Nanobody mutations at the active site of peptide deformylase

Bacterial peptide deformylase poses a mixed chemical problem. Its active-site cleft is lined with exposed backbone groups that need hydrogen-bond partners, while the rim interleaves tyrosines with acidic and basic side chains. A nanobody has to complement both surfaces at once. All structures here are models, so every effect on binding is computed, not measured.

Target sequence: MGILKVARLGHPAIRAGALPVPDGWWKSPAARQFLLDMVDTMREYGGVGLAAPQVHQPVRVAVIEIEHNPRYPQAPPFPLTVLINPRIVWRSDETEENWEGCLSVPDLRGRVARASSVRIEAVDENGRTRACEASGFAARAFQHELDHLDGKVFLDRMDTPSSLTHLDEYYRFHCRDGGESES

Starting nanobody: QVQLVESGGGSVQPGESLRLSCQASGRLSSFVIMAWYRQAPGKQRELVARIFRGGTADYGDSAWGRFTISRDNTRNTVYLQMTSLNVEDTAVYYCNGLRAHSHGIGADQDYWGRGTQVTVSS

The predicted pose of the binder on its target:
């Protein structure tokens, strides 16, 4: 198990963008260990996704996993998904605004509008081409992670900085905008 | 993986003090909020006190002026100092920790201890 160092906004790795990995990249022991380390890193920091540029690797690789959360019973889980050379092949015209945060932009939340549904094509950890369809929170997570591969962070997607909020203030004043009262 | 273990409960007489402790098995700094809740028989669980990572603390009405919450990240421990206890403070006291997720919604996770009994009786 390896916990990778996370790059913060301001490090060149965050803005540089990412390059596709070559065909067969997933077969190497180094690539397989890197994917395991990405998953371990995402879980260690309590994230629902992680993109390779956030861990200093300029490659088009991301991982996403959404576990069931009693605080948000309306947000269905999404299984651990490895995305190699992903692309969004379709976005809904309908959008939803909601709060986002990022391991690379610590202690901050902001409201971001994202397409309410997306279709993603990617290669999985076994080299198979897969299509993922996602809506709601999962669609938000996919769009968030794929933005990292293009050197974008959620701050770039905010219409205005006025909702930008520190984490303590978020939980004190904003936490229930779309969630349940119990947990 | 993460566990919260309360200690320091017991039986006391009205007017006395107790200090509760909550030990975290993981890094306490990973929790954006640490809190104490309590539940008396036949009542709903209620917030007693909470403390944010930055040190700001909020108190429930029943605790105001009598209880103090503090956190020691070095010891991975949260404390509840209770003074001027009365019979209405009799309850099971629960430690709670909230971990924030990177995306800010849908993934926040509560962790709960098993509770420690506080009994105030003459």
């Amino acid at each position: 198990m390896g916990i990778l160092k996370v790059a913060r906004l301001g490090h060149p790795a965050i803005r540089a963008g990412a390059l596709p990995v070559p065909d067969g990249w997933w077969k190497s022991p180094a690539a397989r260990q890197f994917l395991l380390d990405m998953v371990d890193t995402m879980r260690e920091y309590g994230g629902v996704g992680l993109a390779a540029p956030q861990v200093h690797q300029p490659v088009r690789v991301a991982v996403i996993e959404i576990e069931h959360n009693p605080r948000y019973p309306q947000a269905p889980p999404f299984p651990l998904t490895v995305l190699i050379n992903p692309r969004i092949v379709w976005r809904s015209d309908e959008t939803e605004e909601n709060w986002e945060g990022c391991l690379s932009v610590p202690d901050l939340r902001g409201r971001v509008a994202r397409a309410s549904s997306v279709r993603i094509e990617a290669v999985d950890e076994n080299g198979r081409t897969r299509a993922c369809e996602a809506s709601g929170f999962a669609a938000r997570a996919f769009q968030h992670e794929l933005d990292h591969l293009d050197g974008k962070v959620f701050l770039d997607r905010m219409d205005t900085p006025s909702s930008l909020t520190h984490l303590d203030e978020y939980y004190r004043f904003h936490c229930r905008d779309g969630g349940e009262s119990e947990s | 993986q993460v566990q919260l273990v309360e200690s320091g409960g017991g039986s006391v007489q009205p007017g006395e003090s107790l200090r509760l402790s909550c030990q975290a098995s993981g890094r306490l700094s990973s929790f954006v909020i640490m809190a104490w809740y309590r539940q008396a028989p036949g009542k709903q669980r209620e917030l007693v006190a909470r403390i944010f990572r930055g040190g700001t603390a909020d108190y429930g009405d029943s605790a105001w002026g009598r209880f103090t919450i503090s956190r020691d990240n070095t010891r991975n421990t949260v404390y509840l100092q209770m003074t001027s206890l009365n019979v209405e403070d009799t309850a099971v006291y629960y430690c709670n920790g909230l971990r924030a997720h990177s995306h800010g919604i849908g993934a926040d996770q509560d962790y709960w201890g098993r509770g420690t009994q506080v009994t105030v009786s003459s």

Numbering runs sequentially along each chain and follows no antibody scheme. The binder's CDR3 enters the cleft, where its His103 hydrogen bonds to target Glu145. CDR1 and CDR2 lie against the target helix carrying Leu167, Asp168, Tyr171 and Arg172. Each candidate mutates the best design so far, initially this starting nanobody.

The first candidate combines His101Asn, Ile105Ser and Gly106Phe in CDR3. The histidine contacts target Gly46, Gly47 and Arg109, the isoleucine rests on target Phe137, and the glycine backbone bonds to target Asn69. Predicted affinity is essentially unchanged, and the mutations are dropped. The asparagine keeps the hydrogen bonds, the serine bonds to target Tyr72 and Tyr170, and the phenylalanine takes over Phe137, so gains may simply offset losses.

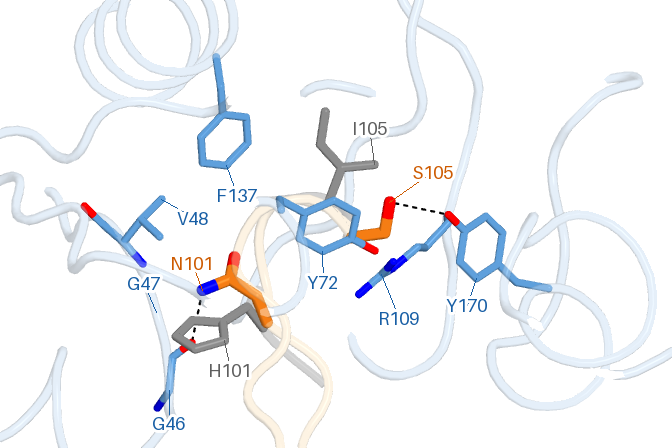
Ile105Ser and His101Asn near target Gly46, Arg109, Phe137 and Tyr170, with old side chains gray, new ones orange and target residues blue. The close-ups each come from a single predicted structure, whose polar contacts are dashed; the discussion ignores those that don't recur across predictions.

Val32Ile enlarges a CDR1 side chain lying against target Leu167 and Tyr171. It scores level with the start and is not kept. The isoleucine trades Leu167 for target Asp168, apparently an even exchange.

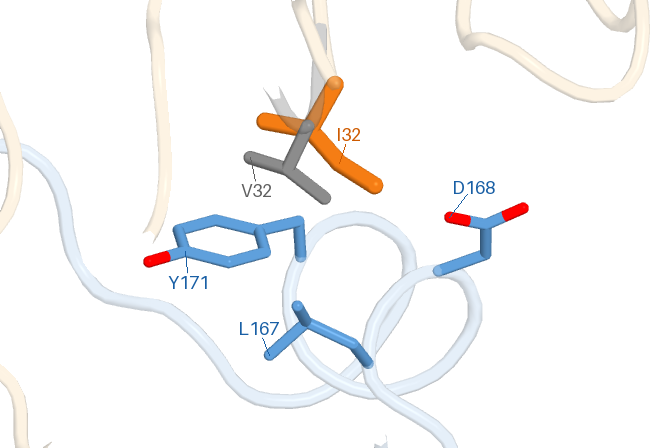
Val32Ile beside target Leu167, Asp168 and Tyr171.

Another candidate joins Val32Ile to Gly104Ser and Ile105Ser. Besides the valine's helix contacts, this involves a glycine that grazes target Gly101 and Arg109 and the isoleucine on target Phe137. The set is predicted to be tolerated, without benefit, and is left aside. Binder Ser104 remains peripheral, while Ser105 bonds to the backbone of target Trp99, perhaps compensating for lost packing.

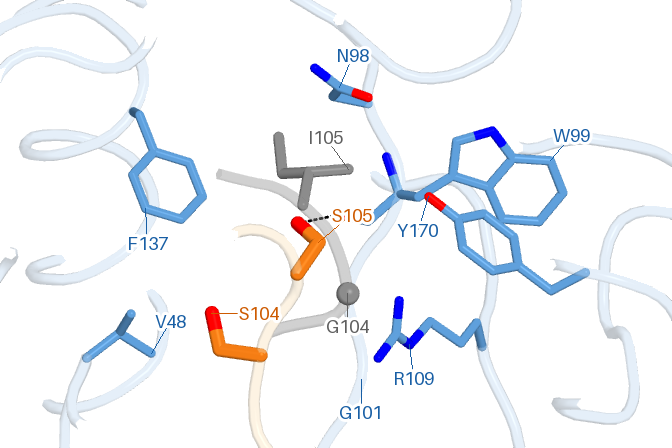
Ile105Ser and Gly104Ser near target Trp99, Gly101, Arg109 and Phe137.

Ser102Thr adds a methyl group in the cleft, where the serine pairs its backbone with target Gly101 and Cys102 and touches Leu103. The computed effect is neutral, so serine stays. Threonine pairs with target Cys102 and Leu103 and bonds to the Tyr45 backbone, suggesting that the cleft offers alternative partners of similar value.

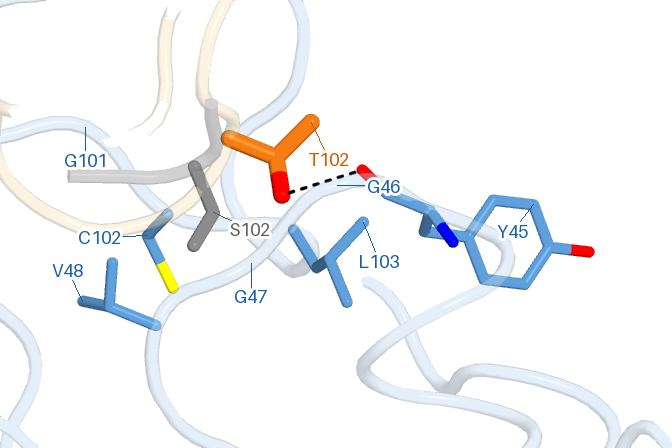
Ser102Thr among target Tyr45, Gly101, Cys102 and Leu103.

Gly106Ser alters the residue whose backbone bonds to target Asn69. Predicted affinity holds steady, and the start remains the best design so far. The serine gives up that bond and leans on target Phe137, plausibly a balanced trade.

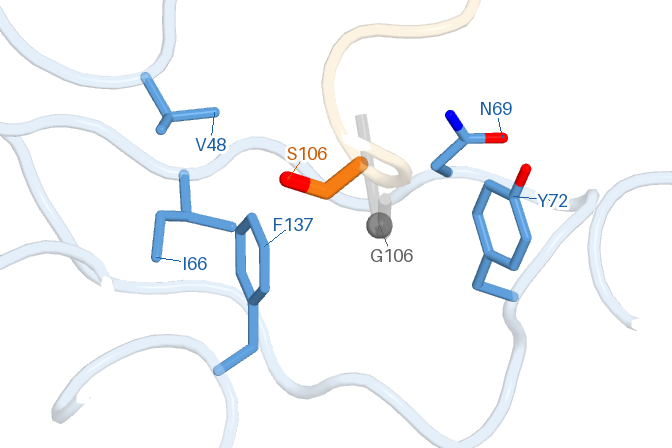
Gly106Ser near target Asn69, Tyr72 and Phe137.

Gly54Asp, Thr56Val and Asp58Glu arrive together in CDR2. The glycine backbone bonds to target Asp168, the threonine only brushes target Arg172, and the aspartate has no stable partner. This candidate outperforms the start in silico and becomes the best design so far. Binder Asp54 forms a salt bridge with Arg172 and Val56 packs against it, while Glu58 stays unpaired. Binder Arg53 switches its salt bridge from target Asp107 to Asp168. Better charge matching along the helix is a plausible reason, although no single mutation can be credited.

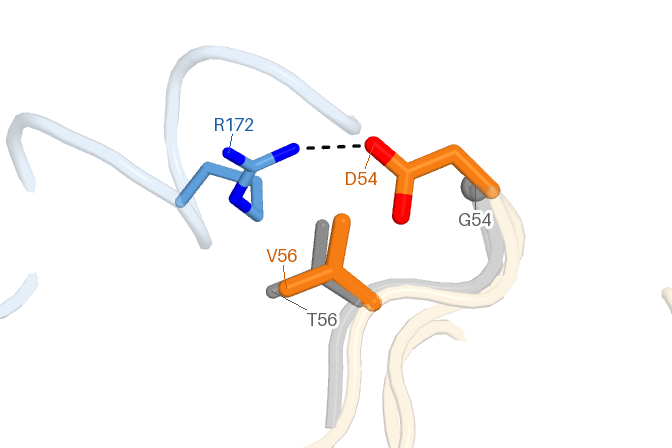
Gly54Asp and Thr56Val at target Arg172, with the old binder superimposed on the new pose.

On this background come Leu28Ile, His101Asn and Gly106Phe. The CDR1 leucine has no lasting contact, the histidine bonds to target Gly46 and Arg109, and the glycine to target Asn69. The candidate scores about the same and is not adopted. Those bonds survive, and the phenylalanine meets target Tyr72, Ala75 and Phe137. Binder Asp108 loses its packing on Tyr72, which may offset the addition.

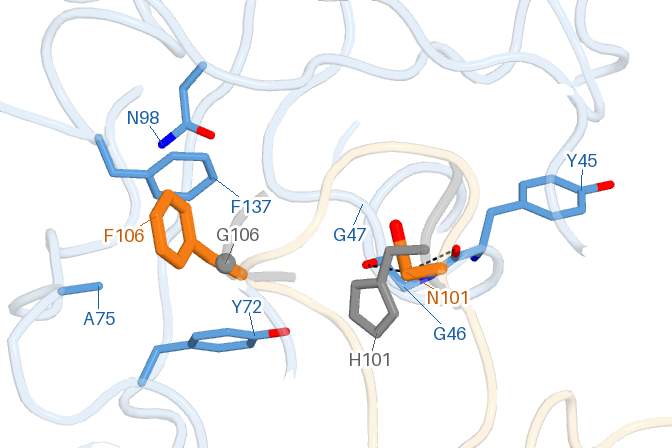
His101Asn and Gly106Phe near target Gly46, Tyr72, Ala75 and Phe137.

Val32Ile, Val56Leu and Asp110Thr change the valine on target Leu167 and Tyr171, the valine on target Arg172, and a CDR3 aspartate salt-bridged to target Arg71. Predicted affinity is lower, and the set is discarded. Both larger side chains keep their partners, but threonine can only rest against Arg71. Since Val32Ile was neutral earlier, the lost charge pair is a likely cause, though Val56Leu may contribute.

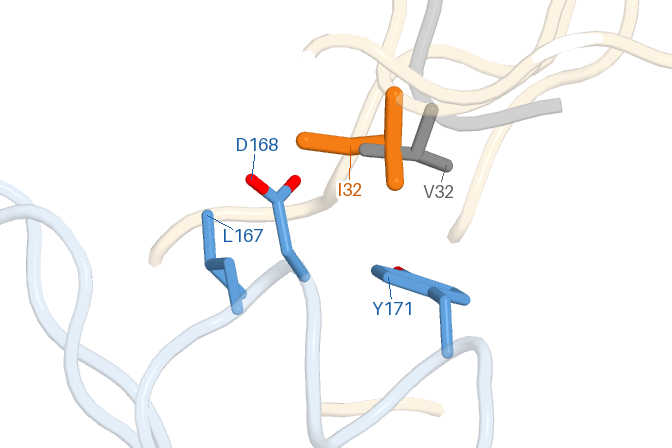
Val32Ile beside target Leu167, Asp168 and Tyr171.

Leu98Pro, Gly106Asp and Asp108Asn rework CDR3. The leucine touches target Arg71 and Tyr171, the glycine bonds to target Asn69, and the aspartate engages target Asn69, Tyr72, Tyr171 and Arg109. The combination is computed to be neutral and goes no further. The pose shifts, with proline retaining Tyr171 and asparagine losing the tyrosine hydrogen bonds and the Arg109 salt bridge. The new binder Asp106 bonds to target Tyr72 and Tyr170, so a relocated carboxylate may be compensating.

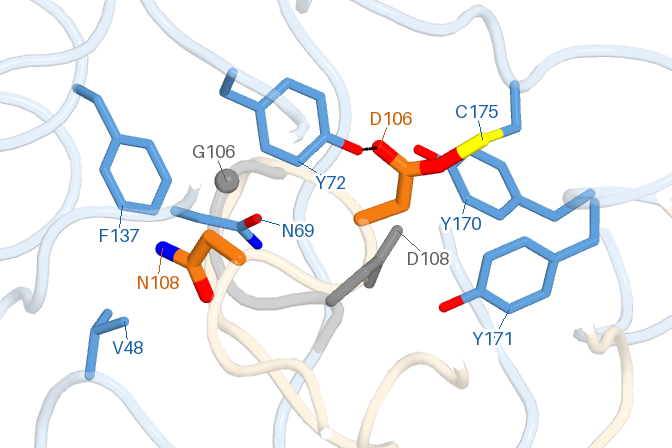
Asp108Asn and Gly106Asp near target Asn69, Tyr72, Tyr170 and Tyr171.

Gly106Phe now appears alone, at the glycine bonded to target Asn69. It is predicted to be tolerated but no better, so glycine stays. The backbone bond persists and the ring lies against target Tyr72, Ala75 and Phe137. The contacts do not explain why this extra packing earns nothing.

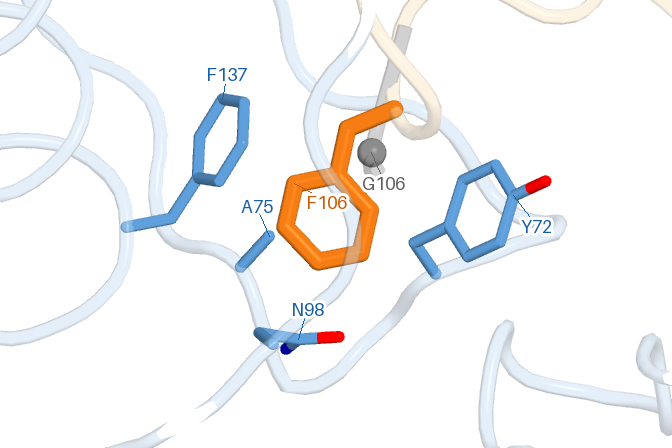
Gly106Phe near target Tyr72, Ala75 and Phe137.

Arg50Ser, Arg53Glu and Leu98Thr replace CDR2 arginines paired with target Glu180 and Asp168, respectively, and the leucine on target Arg71 and Tyr171. The candidate scores far below the best design so far and is rejected. No reliable complex emerges from modeling. Removing positive charge and placing glutamate near Asp168 could cause repulsion, but the effects cannot be separated.

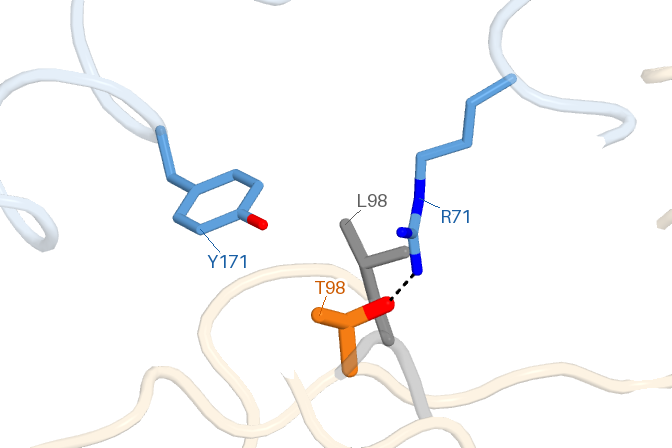
Leu98Thr with target Arg71 and Tyr171.

Asp54Phe, Ser102Asp and Gly104Ile affect the salt bridge to target Arg172, the serine on target Cys102 and Leu103, and a glycine skimming target Trp99, Glu100, Gly101 and Phe137. Predicted affinity barely moves, and none is retained. The phenylalanine hardly reaches the target, while the aspartate bonds to the backbone of target Leu103 and Asp107. The isoleucine nestles among target Val48, Phe137, Arg140, Ala141 and His144, possibly repaying the lost salt bridge.

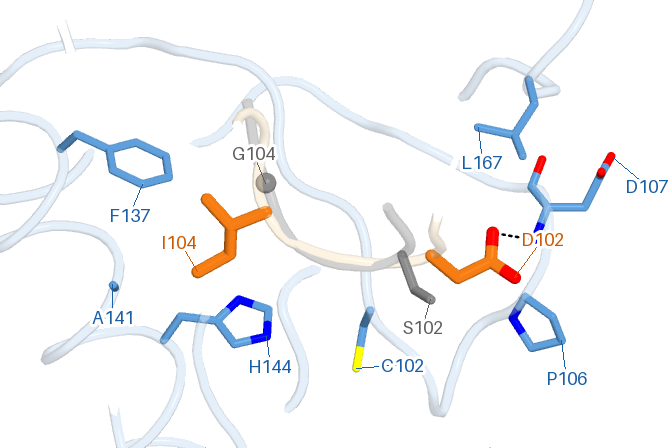
Ser102Asp and Gly104Ile among target Cys102, Asp107, Phe137, Ala141 and His144.

Val56Thr restores the original residue where valine lies against target Arg172. The two score alike, and valine stays. Threonine keeps the packing and adds a hydrogen bond, which suggests that valine was not essential to the earlier CDR2 gain.

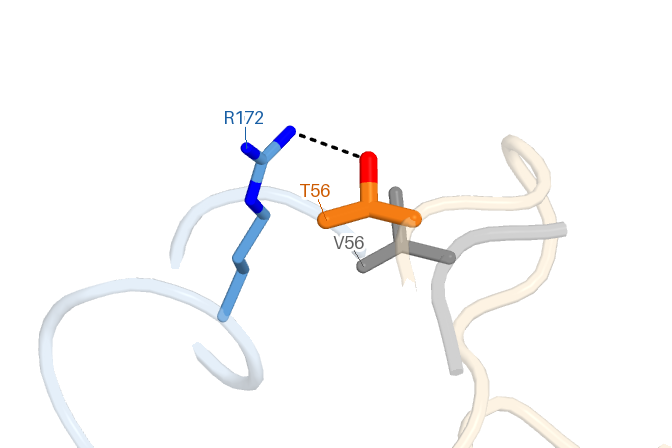
Val56Thr beside target Arg172.

Phe52Ile, Asp108Glu and Asp110Asn alter the CDR2 ring on target Arg172, the aspartate engaging target Asn69, Tyr72, Tyr171 and Arg109, and the partner of target Arg71. Together they are predicted to be severely damaging and are abandoned. The binding pose becomes too uncertain to read. Lost aromatic packing, an overlong acid or the neutralized charge could each be responsible.

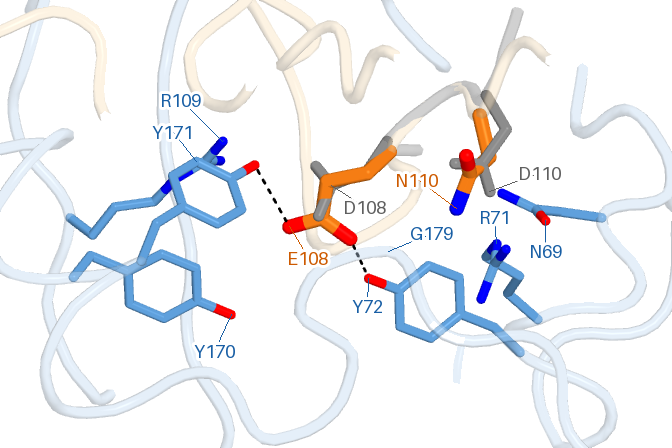
Asp108Glu and Asp110Asn near target Asn69, Arg71, Tyr72, Arg109 and Tyr171.

Ala100Leu, Ser102Tyr and Asp110Gln change the CDR3 alanine against target Leu167 and Tyr171, the serine on target Cys102 and Leu103, and the aspartate paired with target Arg71. This candidate underperforms badly in silico and is dropped. With no dependable pose to inspect, crowding in the cleft and loss of the salt bridge are both possible explanations.

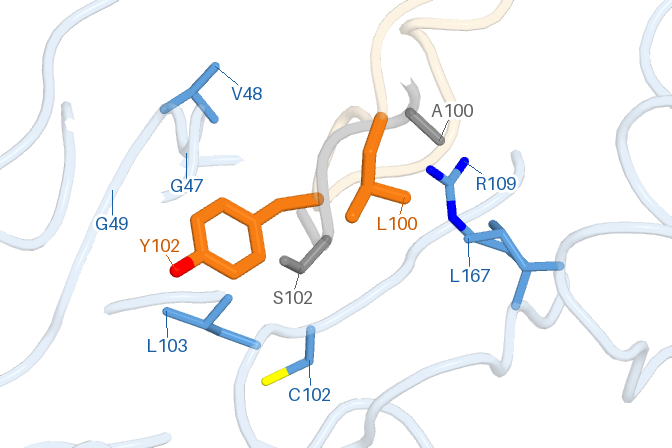
Ser102Tyr and Ala100Leu near target Val48, Cys102, Leu103 and Leu167.

Val32Ile returns alone, now with the revised CDR2, at the valine touching target Leu167 and Tyr171. The computed effect is again negligible, and valine remains. Isoleucine keeps both partners and reaches target Asp168, but binder His101 loses its bond to target Gly46, perhaps cancelling any gain.

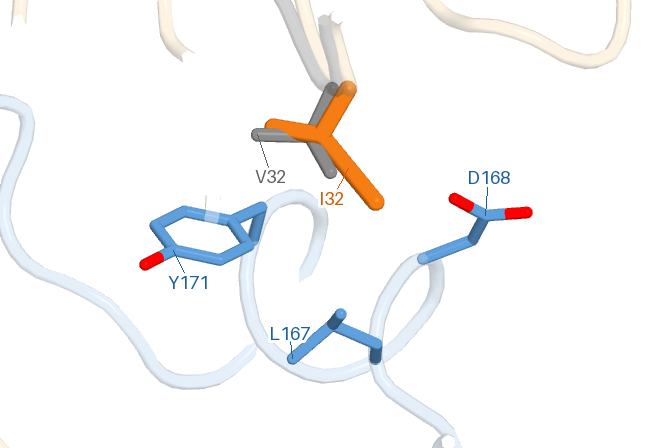
Val32Ile with target Leu167, Asp168 and Tyr171.

His101Gly removes a side chain that touches target Gly46 and bonds to its backbone, at a position whose own backbone bonds to target Arg109. Predicted affinity is higher, making this the best design so far. The Arg109 bond survives, and binder Ser102 now pairs backbone to backbone with Gly46. Glycine probably gives the loop room or flexibility to settle, which asparagine, holding Gly46 as histidine does, would not.

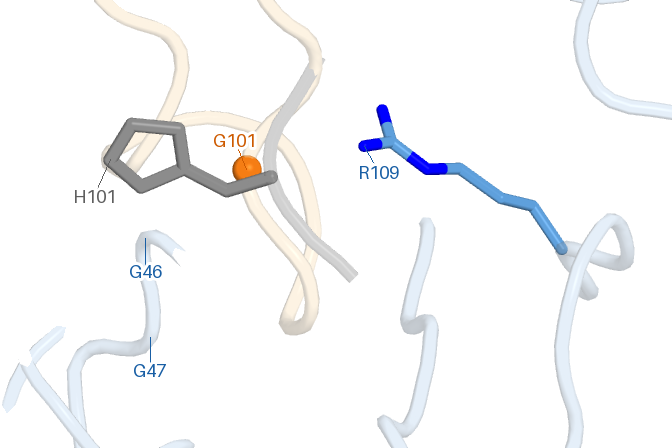
His101Gly near target Gly46, Gly47 and Arg109.

Ala100Val enlarges the neighboring residue, which sits against target Leu167 and Tyr171. It is computed to be strongly unfavorable, so alanine stays. Valine touches the same partners, but binder Ser102 loses its bond to target Gly46. The branched side chain probably displaces the loop, consistent with the poor result of the candidate containing Ala100Leu.

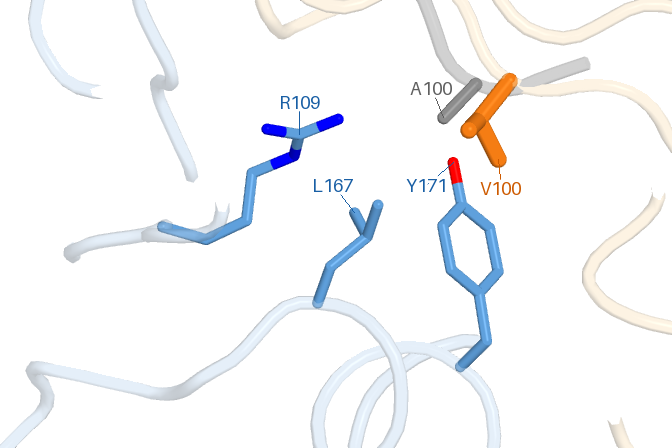
Ala100Val near target Arg109, Leu167 and Tyr171.

The best design overall carries Gly54Asp, Thr56Val, Asp58Glu and His101Gly. It scores far above the start in silico, with moderate confidence in the modeled interface.

Final nanobody: QVQLVESGGGSVQPGESLRLSCQASGRLSSFVIMAWYRQAPGKQRELVARIFRDGVAEYGDSAWGRFTISRDNTRNTVYLQMTSLNVEDTAVYYCNGLRAGSHGIGADQDYWGRGTQVTVSS

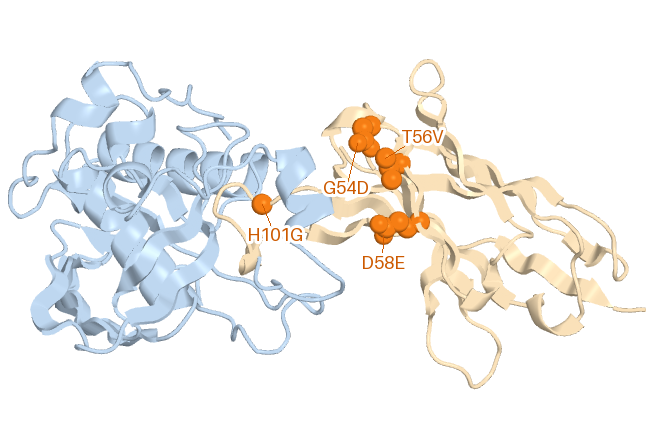
The whole final complex, with the target pale blue, the binder pale orange and side chains that differ from the start as orange spheres.

The predictions favor a compact CDR3 that meets the cleft through its backbone. That means alanine at binder position 100, glycine at 101, and a small residue at 102 to pair with target Gly46 and Cys102. Binder His103 holds target His144 and Glu145, although it was never varied. On the rim, the models favor keeping binder Asp110 opposite target Arg71, Asp108 bonded to target Tyr72 and Tyr171, and the nonpolar Val32 and Leu98 against Tyr171.

In CDR2, the favored pattern is complementary charge. Binder Arg53 pairs with target Asp168, and Asp54 with target Arg172, which Phe52 and a valine or threonine at 56 also cover. In the final model, binder Arg50 pairs with target Asp177 and Glu58 with target Arg176. Binder positions 104 to 106 tolerate variety without a predicted gain. Added bulk at 100 is the clearest thing to avoid. Neutralizing binder Asp110 or removing the CDR2 arginines also looks risky, though that evidence comes only from combined mutations.